# Side-chain replacements in a minibinder against arsenate reductase

The target was arsenate reductase from Actinomycetes.

Target sequence: MDVQVPDACTLPTAEQPLRLAEFDELFATAVRRVEPIAADHVRMSLTGPTGLAEKVRDLTARESECCSFFAFTITPQPATDGEALALDISVPAVYTDVLDSLAQRAAAVSTGTAS

Starting binder sequence: NPALELLRAFLEGLKNAKSYEQAARMFGWWEFFRDGIREKMRSASPEERREFERLSREMEREFEERRREAERQQ

The two are predicted to dock like this:
């Protein structure tokens, strides 16, 4: 996804707002469970092919660098084949509604992966 | 109202962005969550809903101004 749509590394600055498609793709392909831990903390269980942890690490690091209000913690989990990880997402109190909306979207997208 | 506080936080982040790319990322997160936040505003007072719409328009205006500036520099 990140490679070709949009052609992100070459986009003129005037074309489009930064997209959230990478998170939606992650939710659709890898998220297995979304667990509300607290109002400001959600845990997502992910599984996927080899390279999943690197992809998630790269995505979350790029968001953290650009004034993101999300705090991400990635914990590898045991997997027989491919990779499994826990992604913990926390936010400051003012952003708890955003976190709740993200968690609901992740649950909806991961449940309806055919969509 | 948490939804208004959140929109104010997004607007402040947009105004403080130091590049078009940073502004676009903040606006993109706003767009991603906008419909969910607007749904929560359905139960808000008319005054709160009016303020939400005002701030939403300011958010869009601020980003559009930055978009126009970026286009002129290209």
């Amino acid at each position: 996804m990140d490679v070709q749509v949009p052609d992100a590394c070459t986009l003129p600055t005037a074309e489009q707002p930064l997209r959230l498609a990478e998170f939606d793709e992650l939710f659709a392909t890898a998220v297995r469970r979304v667990e509300p831990i607290a109002a400001d903390h959600v845990r997502m269980s992910l599984t996927g092919p080899t390279g999943l942890a690197e992809k998630v690490r790269d995505l979350t690091a790029r968001e953290s660098e650009c004034c993101s209000f999300f705090a991400f913690t990635i914990t590898p989990q045991p997997a027989t084949d491919g990779e499994a990880l826990a992604l913990d997402i926390s936010v400051p109190a003012v952003y708890t509604d955003v976190l709740d909306s993200l968690a609901q979207r992740a649950a909806a997208v991961s449940t309806g992966t055919a969509s | 109202n948490p939804a208004l506080e959140l929109l104010r936080a997004f607007l402040e982040g947009l105004k403080n962005a130091k590049s078009y790319e940073q502004a676009a990322r903040m606006f993109g997160w706003w767009e991603f969550f906008r419909d969910g936040i607007r749904e929560k505003m359905r139960s808000a007072s008319p005054e709160e809903r009016r303020e939400f719409e005002r701030l939403s328009r300011e958010m869009e205006r601020e980003f559009e101004e930055r978009r126009r500036e970026a286009e002129r520099q290209q």

All structures and effects on binding described here were computed, not measured.

## Step 1: R67Y

For R67Y, the predicted verdict was better binding than the starting design. In helix 3 of the binder, R67 had made no lasting contact with the target. The tyrosine lay against target loop residue P12, the binder shifted its position, and binder K40 gained packing against target D97. Aromatic rings stack well on proline, which may explain the gain. R67Y was carried forward.

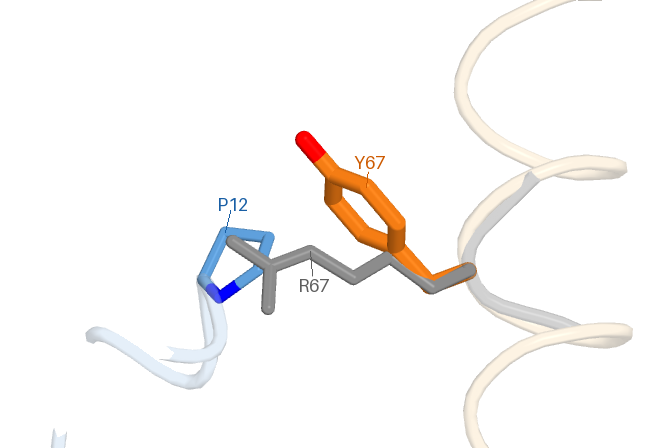
R67Y beside target P12, with the old binder laid onto the new pose, the old side chain in gray, the new one in orange and the target residue in blue. The close-ups each come from a single predicted structure, whose polar contacts are dashed; the text goes by what most predictions agree on, which may be fewer bonds.

## Step 2: R25Q

Judged against the best design so far, R25Q made little difference to predicted binding. In binder helix 2, R25 had rested against target R19, E63, C66 and C67, with its positive charge near that of R19. Glutamine removed this repulsion, hydrogen-bonded to E63 and still touched C66. However, the pose moved, and binder F33 and K40 lost their packing against target S101 and D97, respectively. Gains and losses may have cancelled, and arginine stayed.

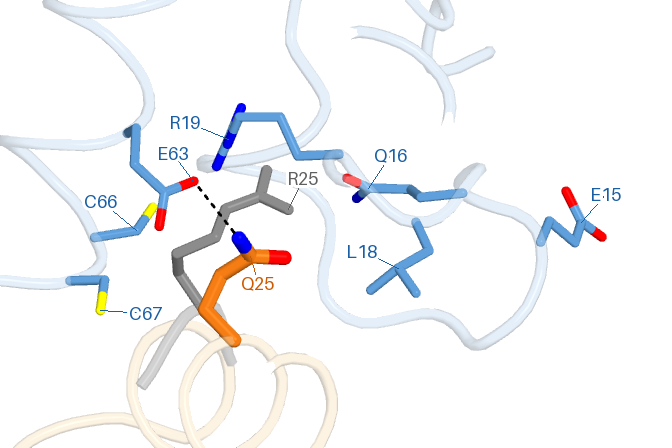
R25Q among target R19, E63, C66 and C67.

## Step 3: F10K

With F10K made, recognition of the target was expected to deteriorate sharply. In binder helix 1, F10 had nestled against target F69, Y95 and V98. The variant could not be placed reliably, so the contacts of the lysine were unknown. A charged group is costly to bury, and it probably suited this nonpolar patch poorly. F10 was retained.

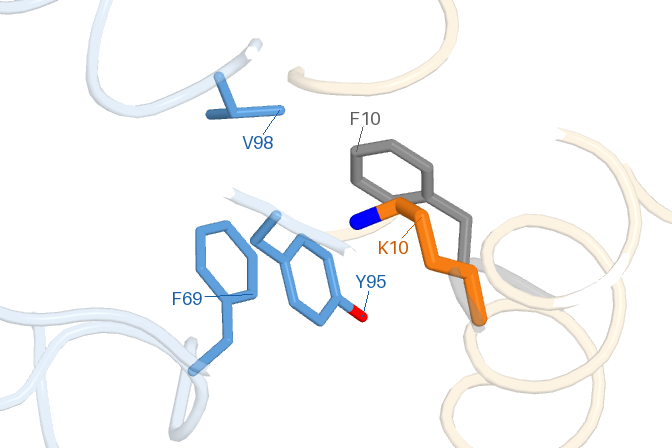
F10K near target F69, Y95 and V98, with the variant laid onto the earlier design's pose.

## Step 4: R25N/E31P

With R25N/E31P included, the binder was predicted to track the best design so far closely. N25 hydrogen-bonded to target E63 and touched target R19 without a like charge. Further along helix 2, proline gave up the contact between binder E31 and target A8.

The interface also rearranged. Binder W29 reached target L20, while binder W30 met target V5 and hydrogen-bonded to the backbone of target P6. In exchange, binder L6, F10 and F33 parted from target V98, Y95 and S101, respectively. The trade appeared roughly even, and neither replacement was kept.

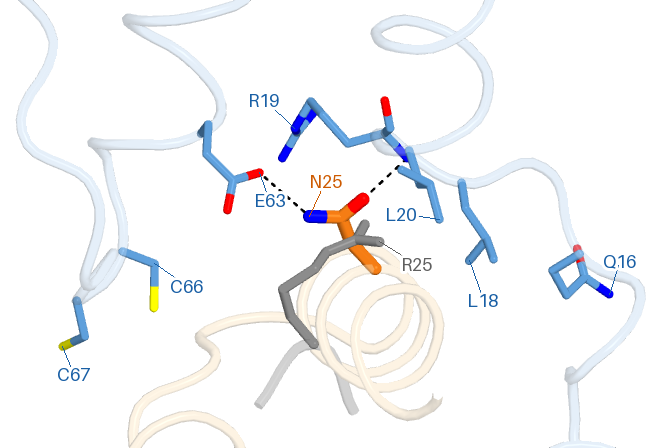
R25N with target R19, L20, E63 and C66.

## Step 5: E31P

The single mutant E31P showed greatly diminished binding in the prediction. The glutamate had touched target A8, and no dependable complex emerged with proline. Proline lacks a backbone amide hydrogen and may have disturbed helix 2. Yet it had been tolerated alongside R25N, so its cost depended on context, perhaps because the double mutant could adopt another pose. E31 stayed.

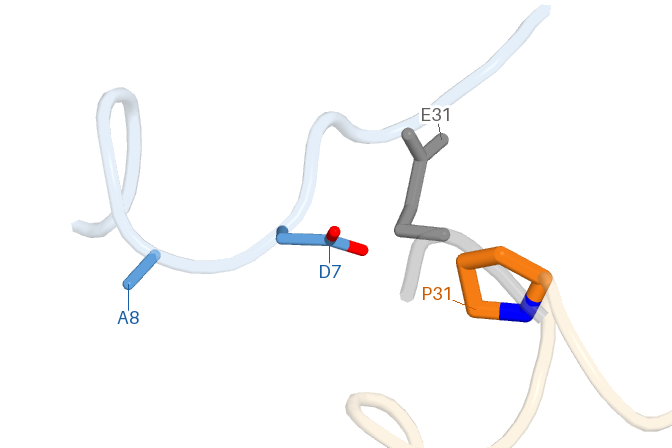
E31P beside target D7 and A8.

## Step 6: G28H

The computed consequence of G28H for complex formation was a loss. In binder helix 2, G28 had only grazed target Q16, and the placement of the variant was uncertain. Glycine lets a neighboring surface approach closely, so there may have been too little room for a histidine ring. The replacement was dropped.

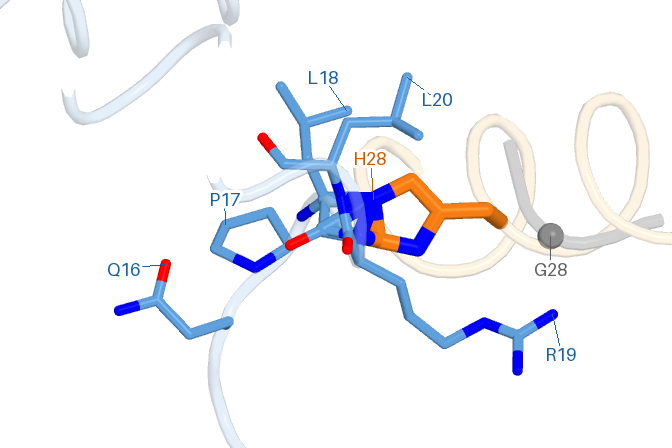
G28H alongside the target segment from Q16 to L20.

## Step 7: L6F

On L6F, the call was weaker predicted binding. In binder helix 1, L6 had fitted against target V94, Y95 and V98. Phenylalanine preserved the hydrophobic character but yielded no well-defined complex. This suggested that size and shape mattered here, with a broad, rigid ring fitting less well than a branched aliphatic chain. L6 was kept.

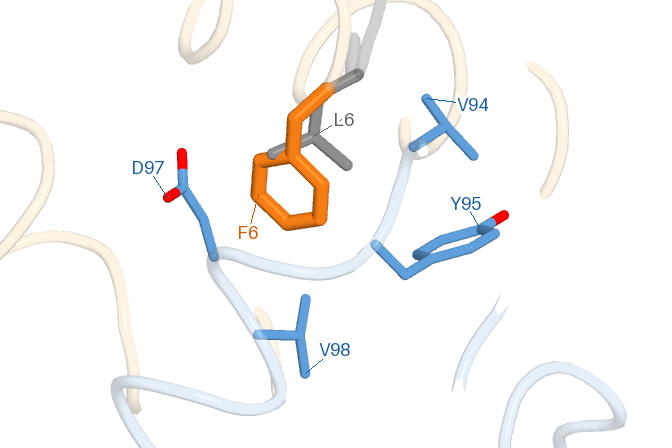
L6F facing target V94, Y95, D97 and V98.

## Step 8: F27Y

Compared with the best design so far, F27Y conferred diminished binding in the model. F27, in binder helix 2, had leaned on target loop residues A8 and L11. Tyrosine adds only a hydroxyl, which may have crowded this nonpolar spot or lacked a hydrogen-bond partner. The modelled complex was too uncertain to tell, and phenylalanine remained.

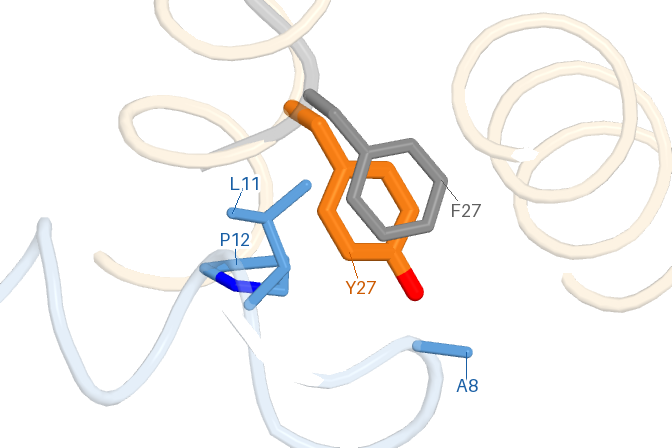
F27Y next to target A8, L11 and P12.

## Step 9: R25S

When R25S was made, recognition of the target was predicted to continue almost unaltered. The binder shifted, and serine touched only target C66, giving up the contacts of arginine with R19, E63 and C67. As with glutamine, relief of the repulsion from target R19 may have offset the lost packing. The best design so far was unchanged.

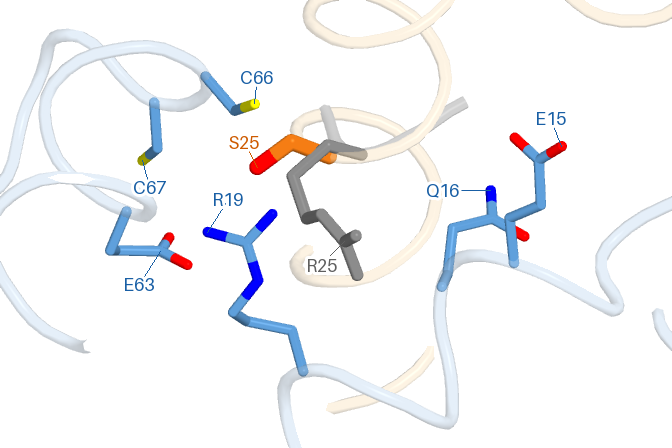
R25S with target R19, E63, C66 and C67.

## Step 10: F32L/Y67R

Carrying F32L/Y67R, the binder was expected to underperform the best design so far. In binder helix 2, F32 had lain against target L20 and R105, while binder Y67 had covered target P12. The variant had no trustworthy placement. Y67R undid an earlier gain and could have accounted for the loss by itself, so the effect of the smaller side chain at position 32 remained unresolved. Both were set aside.

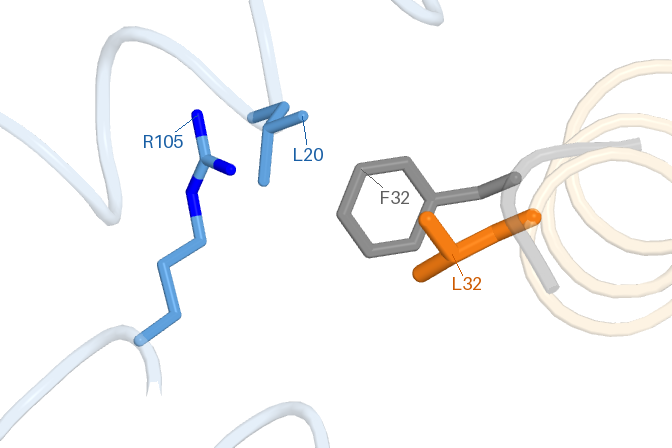
F32L near target L20 and R105, with the variant laid onto the earlier design's pose.

## Step 11: F10L

In mutant F10L, computed target binding was diminished. The phenylalanine had met target F69, Y95 and V98, whereas the contacts of leucine could not be established. The loss was smaller than with lysine, suggesting that hydrophobicity met part of the need, but that the aromatic neighbors favored a larger, aromatic partner. F10 again stayed.

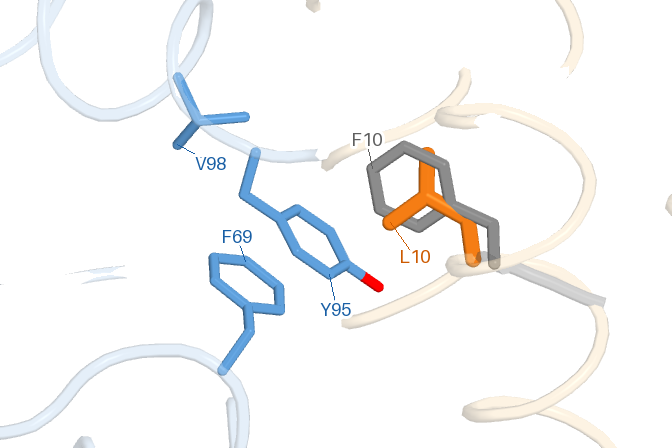
F10L with target F69, Y95 and V98.

## Step 12: L6W/E31F

For complex formation, L6W/E31F meant a large predicted loss. Binder L6 had contacted target V94, Y95 and V98, and binder E31 had contacted target A8. With bulky rings at both positions, no convincing arrangement was found. Crowding by tryptophan would agree with the L6F result, but neither replacement was tried alone, so the loss could not be apportioned. The pair was discarded.

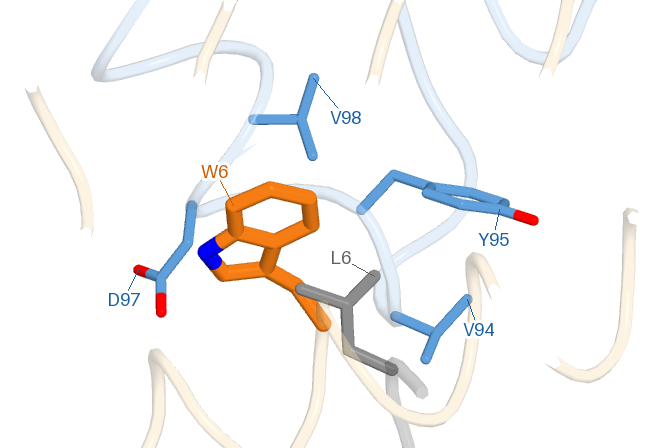
L6W beside target V94, Y95, D97 and V98.

## Step 13: F32D

The prediction for F32D was worse binding. The ring had packed against target L20 and R105, and the aspartate variant could not be positioned with confidence. A carboxylate might in principle pair with R105, but the result suggested that a broad nonpolar surface, able to meet both the leucine and the arginine, was worth more. F32 was retained.

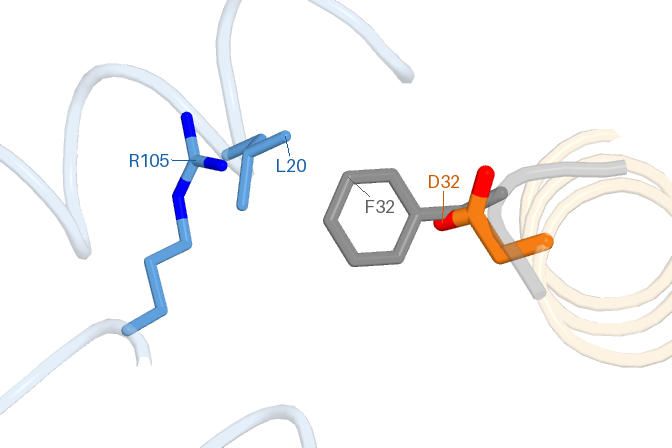
F32D near target L20 and R105, with the variant laid onto the earlier design's pose.

## Step 14: L6Y/G28Q

Set against the best design so far, L6Y/G28Q gave much weaker predicted binding. Both replacements added bulk, one where binder L6 had met target V94, Y95 and V98, the other where binder G28 had brushed target Q16. The new contacts were undetermined. Larger side chains had already fared poorly at each position, so either or both may have contributed. Neither was adopted.

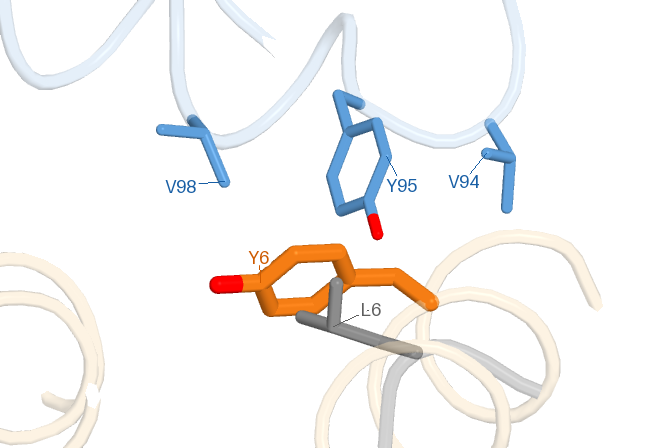
L6Y facing target V94, Y95 and V98.

## Step 15: E5D/F33L

With E5D/F33L made, recognition was expected to stay about the same. In binder helix 1, D5 skimmed target V94 just as E5 had. In helix 2, L33 preserved the contacts of phenylalanine with target V98 and S101, and binder W29 gained a contact with V98. An aromatic ring therefore seemed dispensable at position 33, but the pair was not carried forward.

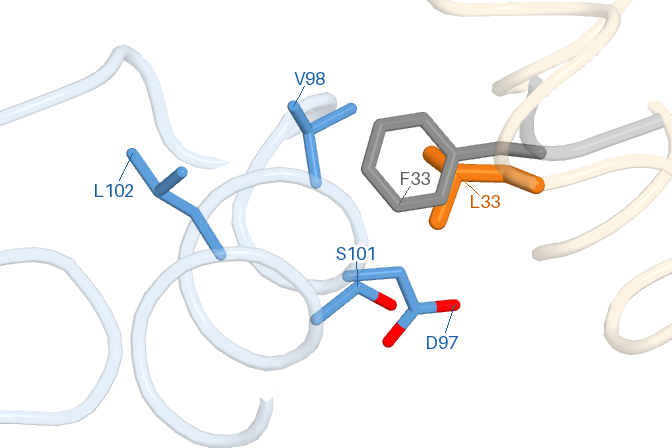
F33L with target D97, V98, S101 and L102.

## Step 16: F33I

With F33I included, the binder was predicted to outbind the best design so far by a wide margin. Phenylalanine had touched target V98 and S101, whereas isoleucine sat against D97 and V98 on the same target helix. Binder I37 took over from K40 in packing against D97, and binder R25 reached target L18. Since leucine had brought no gain in the company of E5D, the β-branched shape of isoleucine probably mattered more than its smaller size. F33I joined R67Y.

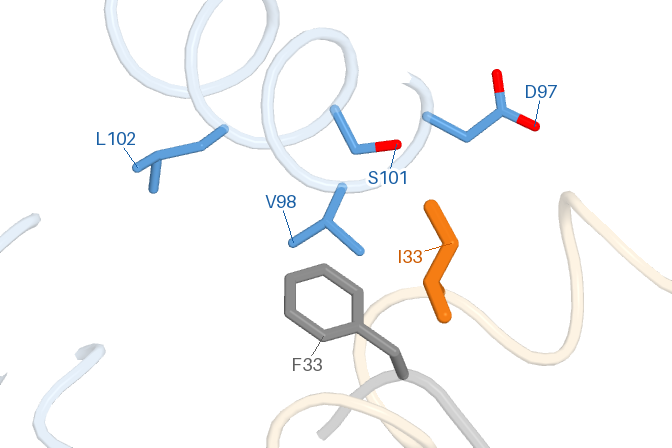
F33I against target D97, V98, S101 and L102.

## Step 17: R25H/I37L

In the double mutant R25H/I37L, modelled target binding was enhanced. Binder R25 had by then hydrogen-bonded to the backbone of target P17 and touched target L18, R19, C66 and C67, still close to the like charge of R19. Histidine, usually neutral, instead hydrogen-bonded to target E63 and rested against E63 and C66. Also in helix 2, L37 made only slight contact with target D97, where isoleucine had packed, and binder Y67 lost a contact with target L11.

Exchanging repulsion for a hydrogen bond from a well-seated ring was a plausible source of the gain. However, glutamine had also bonded to E63 without a net benefit, and neither replacement was tested separately. Both were carried forward.

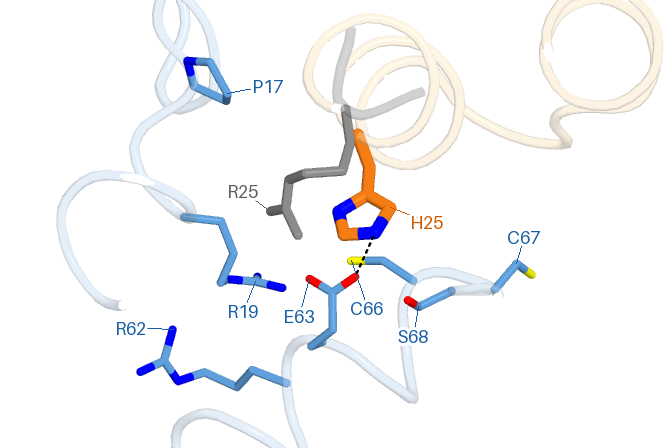
R25H among target P17, R19, E63, C66 and C67.

## Step 18: E39R/F63L

For E39R/F63L, the call was no appreciable difference in predicted binding. Position 39, in binder helix 2, made no persistent target contact with either charge. In helix 3, leucine lost the contact that binder F63 had made with target T13, which suggested that this contact was peripheral. The pair was not kept.

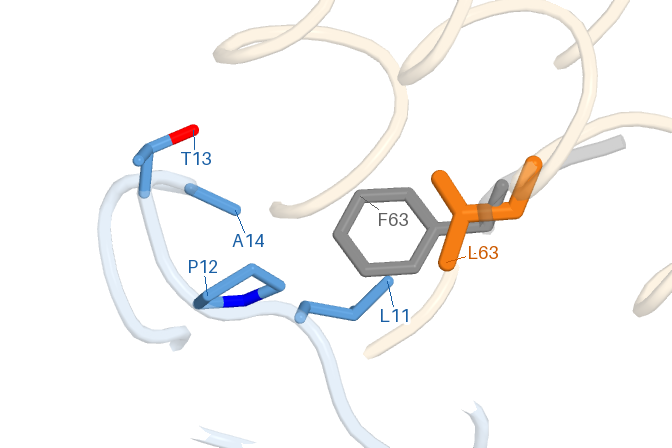
F63L beside target L11, P12, T13 and A14.

## The final design: R25H/F33I/I37L/R67Y

The best design overall came from step 17. It was predicted to bind far better than the starting design, and its interface was modelled with confidence.

Final binder sequence: NPALELLRAFLEGLKNAKSYEQAAHMFGWWEFIRDGLREKMRSASPEERREFERLSREMEREFEERYREAERQQ

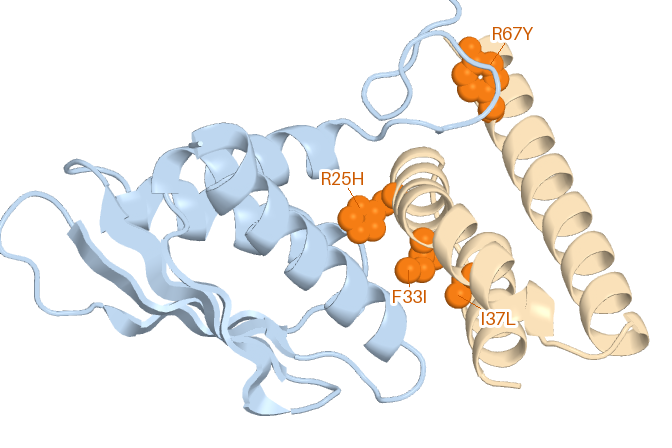
The whole final complex, with the target in pale blue, the binder in pale orange and the side chains that differ from the start as orange spheres.

## What the predictions favored

The predictions favored a closely fitted nonpolar face against the target surface around F69, Y95 and V98. Binder helix 1 supplied L6, A9 and F10, with leucine preferred to a ring at position 6 and phenylalanine preferred to leucine or lysine at position 10. In helix 2, isoleucine at position 33, against target V98, gave the largest predicted gain, and the ring of F32 spread across target L20, V98, S101, L102 and R105. Binder W29 lay against target F23, F69, F70 and L102 and hydrogen-bonded to E63. It looked central, although it was never replaced.

Around this core, the favored design placed Y67 on target P12, K40 in a salt bridge with target D97, and H25, introduced together with L37, in a hydrogen bond with target E63. Binder position 25 accepted several polar side chains, and positions 5, 39 and 63 tolerated the paired replacements tried there.

The predictions argued against charge at binder positions 10 and 32, extra bulk at 6 and 28, a hydroxyl on the ring at 27, and proline at 31 on its own. At the core of this interface, they favored hydrophobic side chains whose size and shape matched each site.